The binder covers a patch of Pontibacter acylphosphatase where a loop bearing valine and phenylalanine runs into a helix. Beside this hydrophobic spot lie polar side chains, including arginines from the helix, a second loop and the C-terminal tail.

Target sequence: MENKDKKRVAMRIHGRVQGVFFRASTQGKALELGLYGFVQNEPDGTVYLEAEGKPEALKELEKWAHQGPDRARVEKVEVEEKEGLAGFERFEQRR

The starting design is a helical minibinder of 86 residues: MSQREIIEEVISELEGAESLDEMFDILYEFYEKTFDEAEEAEGEEKERLYELEEIIYLAAKSKNKREAINELRRRFEEMEKKYAEQ

The binder's second helix lays F24, Y28 and Y31 against target F21, and its third helix adds Y57 and A60. Around them, binder D21 forms a salt bridge with target R71, and binder E32 pairs with target R23 and R95. Binder F35, D36 and E53 meet the target's tail, Q93 to R95. All structures and outcomes here are computed rather than measured, with changes in binding reflecting how a structure prediction rates each variant's interface. Every variant is made from the current lead, which at first is the starting design.

With the substitution F24D in the second helix, predicted affinity decreases sharply. The phenylalanine rests against target V20, F21 and R71, whereas aspartate reaches only R71, forming a salt bridge. The new charge pair appears to be poor compensation for leaving the hydrophobic loop uncovered.

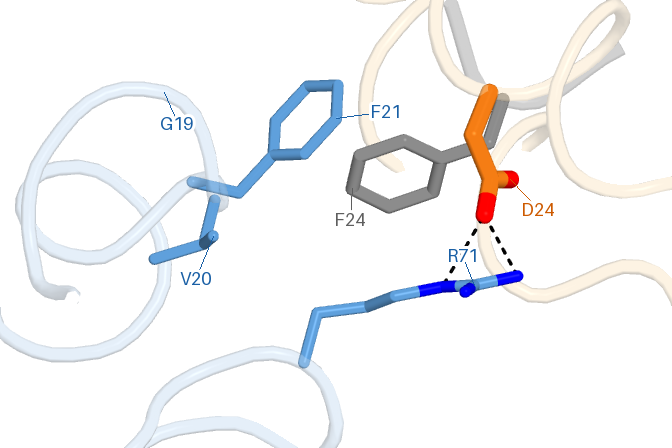
F24D near target G19, V20, F21 and R71, with the old side chain gray, the new one orange and target residues blue. Dashes in these pictures mark polar contacts in a single prediction; a bond that most other predictions lack is treated as absent in the text.

F35Y, further along the same helix, comes out far behind in the prediction. Tyrosine keeps the ring's contacts with target Q93, R94 and R95 and adds hydrogen bonds to the backbone of Q93 and R95, but binder E53 loses its hydrogen bond to Q93. Satisfying the added hydroxyl may hold the tail in a less favorable position.

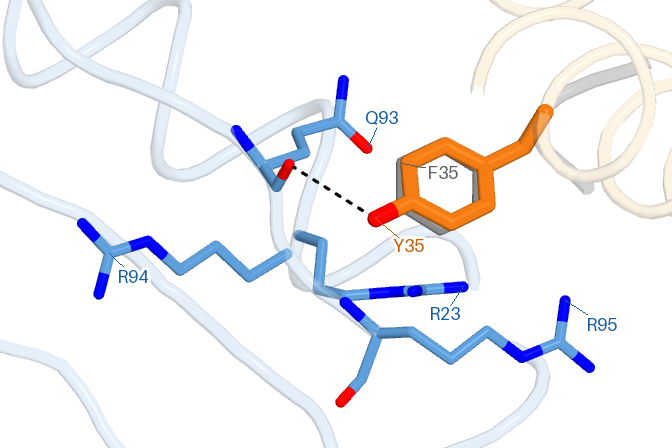
F35Y beside target R23, Q93, R94 and R95.

The Y31H variant shows a large decrease in predicted affinity. Tyrosine lies against target F21 and A24 and hydrogen bonds to Q93, while histidine retains only the F21 contact. The smaller, more polar ring seems unable to span the distance from the hydrophobic spot to the tail.

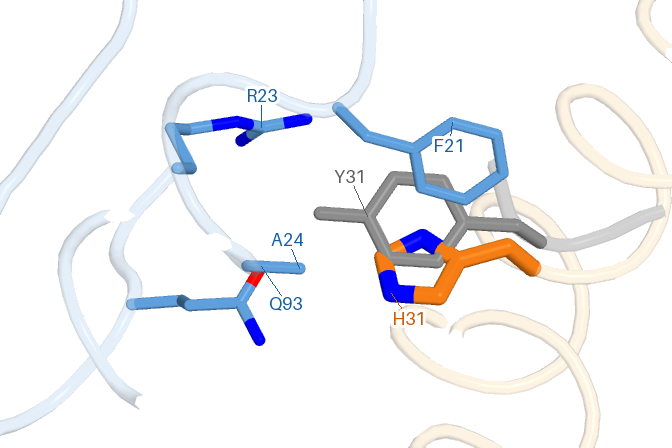
Y31H with target F21, R23, A24 and Q93.

Combining L20W, F24Q, Y28S and Y31T in the second helix puts the design far behind in the prediction. In the lead, L20 only grazes target R71, but the three aromatic residues cover target G19, V20, F21 and A24 between them. The variant cannot be placed reliably on the target. Loss of the aromatic face is a plausible cause, though no single substitution can be blamed.

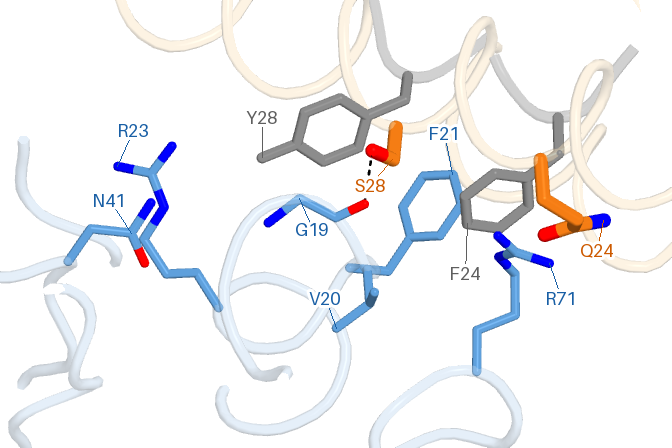
Y28S and F24Q near target G19, V20, F21, R23, N41 and R71.

With F35L in the second helix and E47R, Y50T and A60S in the third, predicted affinity increases. Leucine touches only Q93 of the target's tail, serine lies against target F21 as alanine did, and positions 47 and 50 make no lasting contact before or after. Elsewhere, binder Y28 gains a hydrogen bond to target R23, and binder E39 settles against target R95 and bonds to its backbone. A smaller residue at 35 may let the tail sit better, but the effects are not separated. All four substitutions are carried forward in the current lead.

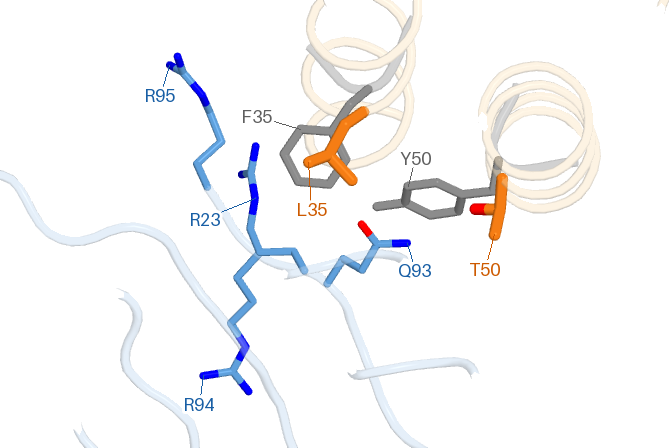
F35L and Y50T, shown with target R23, Q93, R94 and R95.

Y28E falls far behind this new lead in the prediction. The tyrosine covers target G19 and F21 and hydrogen bonds to R23 and the G19 backbone. With glutamate, no dependable binding arrangement emerges. A carboxylate could in principle pair with the arginine, but it offers no flat surface for the loop to rest on.

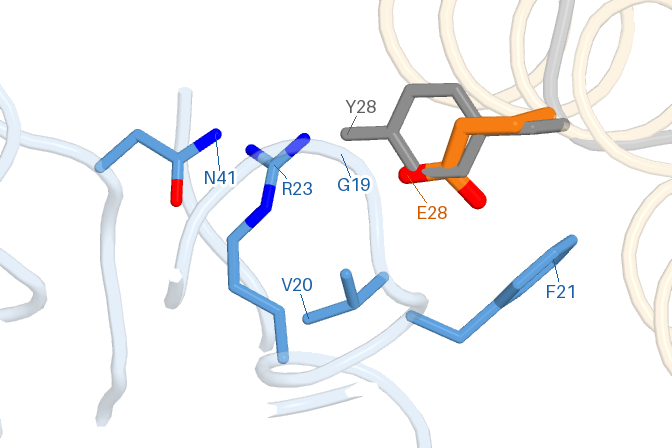
Y28E beside target G19, V20, F21, R23 and N41.

Predicted affinity drops steeply with L35S. Leucine's contact with target Q93 gives way to a glancing touch on R95. Binder E32 gains a salt bridge to target R95, yet binder Y28 and E39 lose their hydrogen bonds to target R23 and R95, and binder Y57 no longer presses against target S25. The bulk of leucine may support contacts well beyond its own.

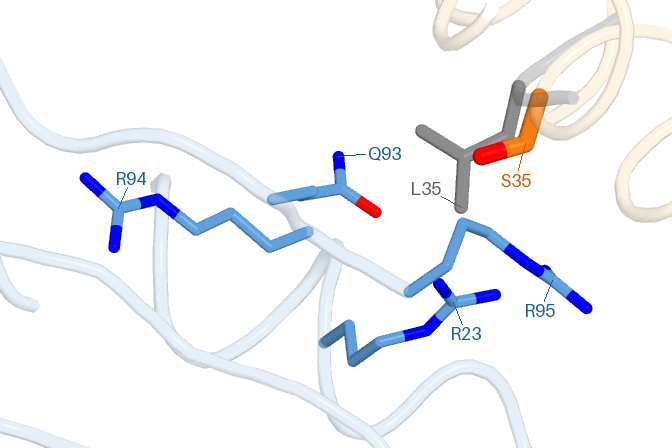
L35S near target R23, Q93, R94 and R95.

A variant carrying L20I, Y31H, I55V and Y57F comes out far behind in the prediction. Position 20 still brushes target R71, and 55 stays out of steady contact. Histidine at 31 keeps target F21 but gives up A24 and Q93, while phenylalanine at 57 preserves the ring contacts without the hydrogen bond to target S25. The bonds from binder Y28 to target R23 and binder E39 to target R95 also vanish. Given its earlier effect alone, Y31H probably contributes.

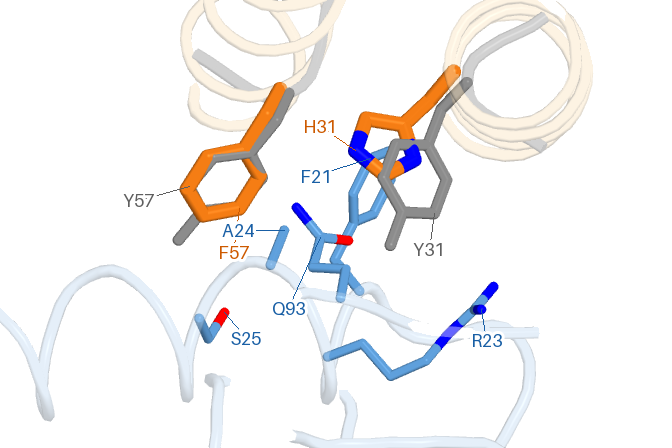
Y57F and Y31H with target F21, R23, A24, S25 and Q93.

L27Y, E32D, E39D and Y57D together greatly decrease predicted affinity, and the binder's placement becomes uncertain. The set enlarges a residue at the edge of target F21, shortens the acids that reach target R23 and R95, and puts a charge where a ring covered target F21, A24 and S25. Any of these could be costly.

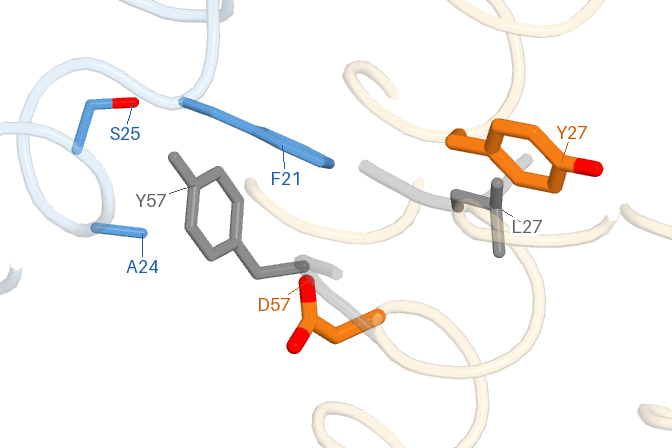
Y57D and L27Y near target F21, A24 and S25.

The combination of L20I, L35N, E39I and S60A comes out behind in the prediction. Positions 20 and 60 keep their contacts, N35 hydrogen bonds to target R23, and I39 lies along target R94 and R95 without glutamate's backbone bond. Binder E40 gains a salt bridge to R95. However, binder Y28 loses its hydrogen bonds to target G19 and R23, and binder E32 its salt bridge to R23, suggesting that asparagine draws this arginine away from better partners.

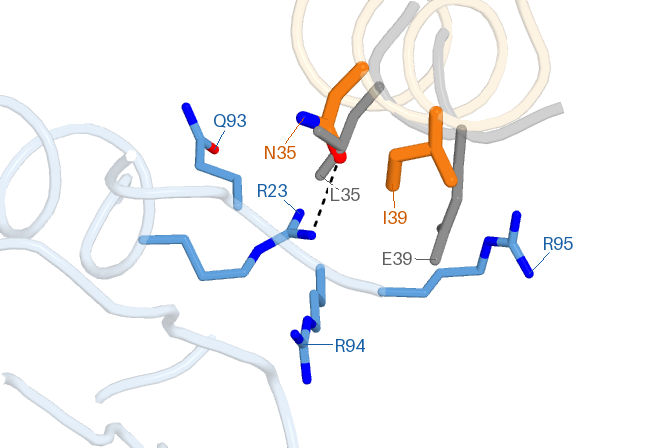
E39I and L35N beside target R23, Q93, R94 and R95.

Y28Q brings a large decrease in predicted affinity. Glutamine still touches target G19 and F21 but makes none of tyrosine's hydrogen bonds. Binder E53 also loses its bond to target Q93, and binder Y57 its packing against target S25. Since a neutral replacement fares poorly too, charge alone is unlikely to explain the result with Y28E.

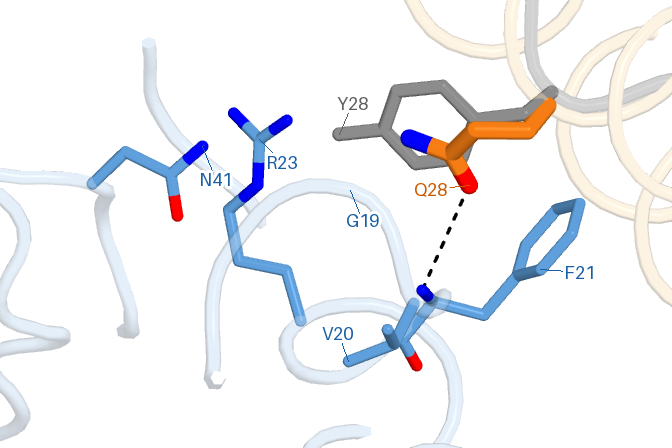
Y28Q with target G19, V20, F21, R23 and N41.

With L27K in the second helix, the design falls behind the current lead in the prediction. Leucine and lysine both only skim target F21, but binder Y57 loses its packing against target S25. The effect may be indirect, with leucine helping to position the residues that meet the target.

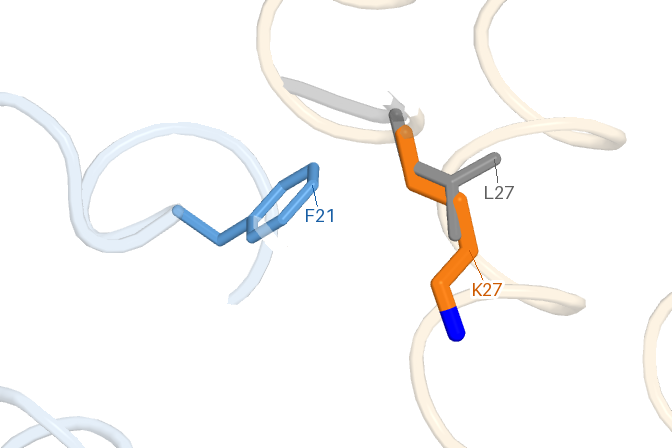
L27K beside target F21.

Predicted affinity decreases greatly when F24T, L35N, D36Y and Y57N are made together. They remove rings that flank target F21, the leucine against target Q93 and an aspartate paired with target R95. The resulting complex is too uncertain to show new contacts, but the outcome agrees with the earlier cost of replacing binder F24.

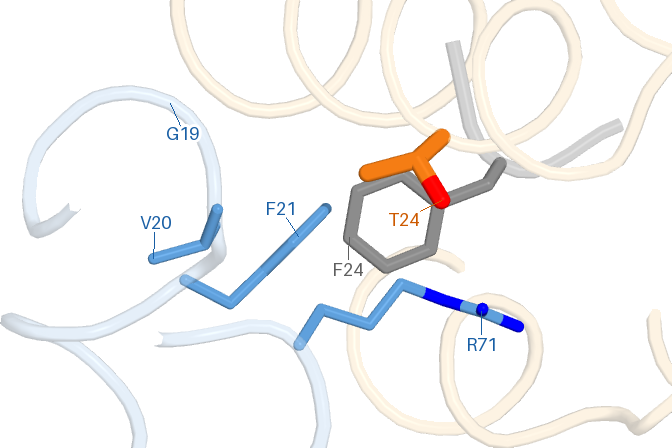
F24T near target G19, V20, F21 and R71.

Y28W lands far behind in the prediction and yields no well-defined complex. Tryptophan is aromatic, but it is bulkier than tyrosine and lacks the hydroxyl suited to bonding with target G19 and R23. Together with the glutamate and glutamine variants, this suggests that the site needs both tyrosine's shape and its polar tip.

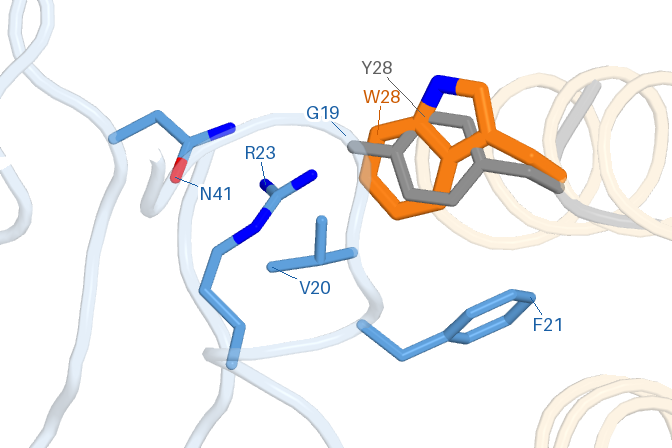
Y28W beside target G19, V20, F21, R23 and N41.

For L27M, Y28R, L35V and E39Y together, the decrease in predicted affinity is large. The original residues meet a stretch from target G19 and F21 to Q93 and R95, and the contacts of their replacements cannot be established. Arginine at 28 would bring positive charge near target R23 as well as remove the ring, making it a likely but unproven contributor.

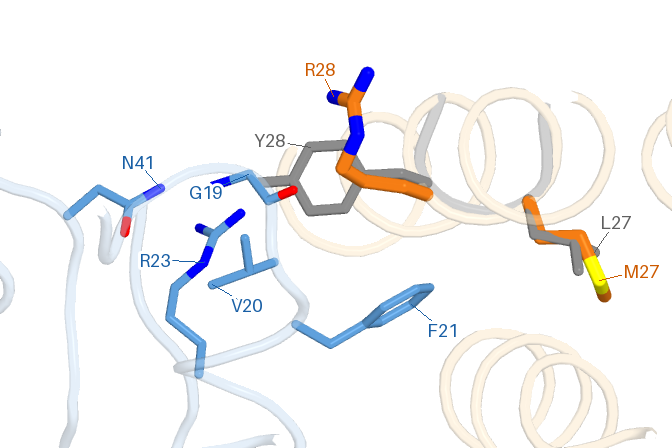
Y28R and L27M with target G19, V20, F21, R23 and N41.

L27I decreases predicted affinity. Isoleucine has the same marginal contact with target F21 as leucine, and, as with lysine, binder Y57 ceases to pack against target S25. Because a charged and a hydrophobic replacement behave alike, leucine's particular shape seems to matter here.

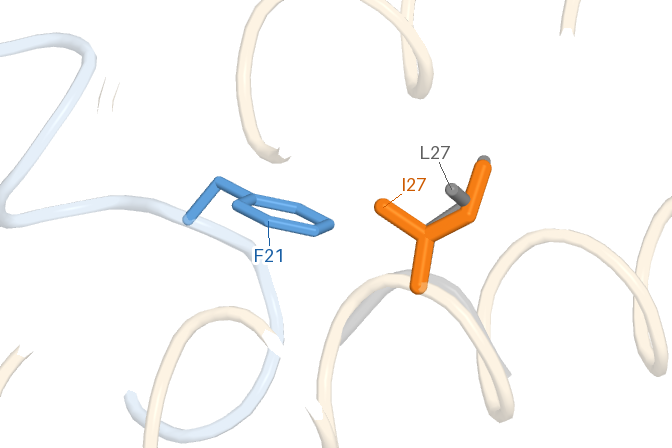
L27I next to target F21.

E39L, in the second helix, comes out ahead in the prediction. Glutamate touches target R95 and hydrogen bonds to its backbone, whereas leucine gives up that bond and lies against both R94 and R95. Arginine has a hydrocarbon stem beneath its charged tip, and covering these stems may be worth more than a hydrogen bond for which water competes. The substitution is kept in the current lead.

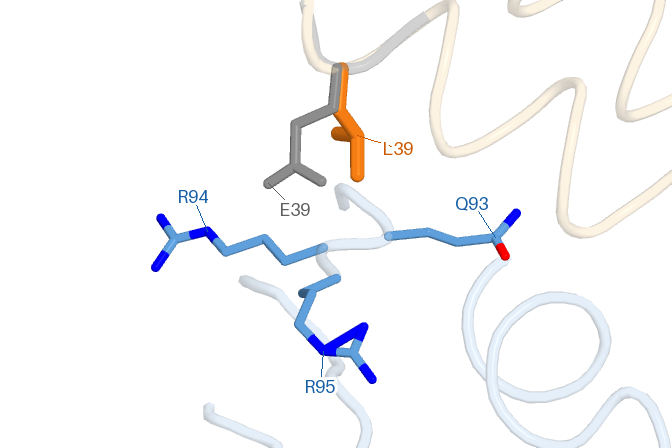
E39L with target Q93, R94 and R95.

Adding Y28V, E32R, L35D and E53M to this lead sharply decreases predicted affinity. Valine touches target G19 and F21 without bonding to R23, the charge reversal at 32 removes the salt bridge to target R23, and methionine abandons target Q93. Aspartate at 35 trades contact with target Q93 for a salt bridge and a backbone hydrogen bond to R95. Binder Y31 and L39 also slip from target A24 and R94, respectively. The new charge pair apparently cannot offset such widespread losses.

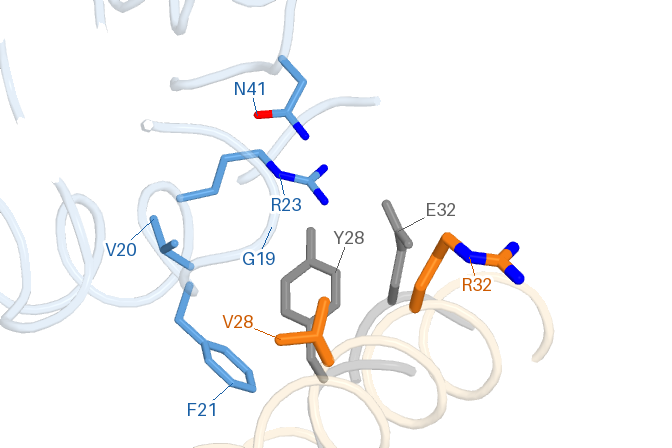
Y28V and E32R near target G19, V20, F21, R23 and N41.

The variant with L20R, F24Y, L27Y and L35K comes out far behind in the prediction, with no reliable position on the target. It puts positive charges where leucines lay near target R71 and the arginine-rich tail, adds a hydroxyl to the ring on target V20 and F21, and enlarges residue 27. Repulsion and crowding are both possible, but neither is isolated.

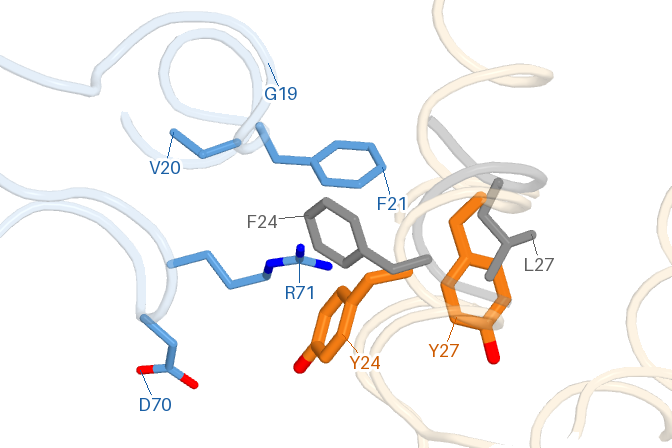
F24Y and L27Y beside target G19, V20, F21, D70 and R71.

The best design overall is the E39L variant, which also carries F35L, E47R, Y50T and A60S. It comes out far ahead of the starting design in the prediction, and its interface is modelled with confidence.

Final sequence: MSQREIIEEVISELEGAESLDEMFDILYEFYEKTLDEALEAEGEEKRRLTELEEIIYLASKSKNKREAINELRRRFEEMEKKYAEQ

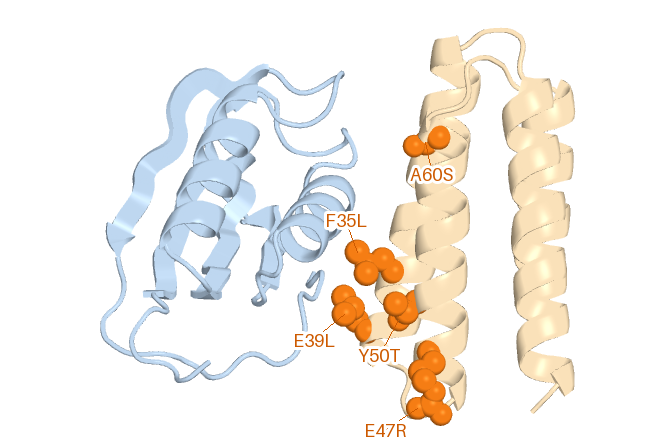
The whole final complex, with the target pale blue, the binder pale orange and side chains that differ from the start as orange spheres.

The predictions favor a binder that surrounds target F21 with aromatic rings: phenylalanine at 24, and tyrosines at 28, 31 and 57 that also hydrogen bond to target R23, Q93 and S25, respectively. Single substitutions support the first three positions, while 57 is changed only in combinations. Leucine is preferred at 27 despite its slight contact, and a small residue at 60 fits against target F21. At the rim, the best design retains D21, E32 and E53 as partners for target R71, R23 and Q93.

Along the target's tail, the predictions favor leucine at binder positions 35 and 39, even though the tail is positively charged. They disfavor serine or tyrosine at 35, smaller or charged replacements for the central rings, and tryptophan at 28. On this surface, a new salt bridge or hydrogen bond is generally not predicted to pay when it costs hydrophobic packing or displaces the existing bonds to target R23 and Q93.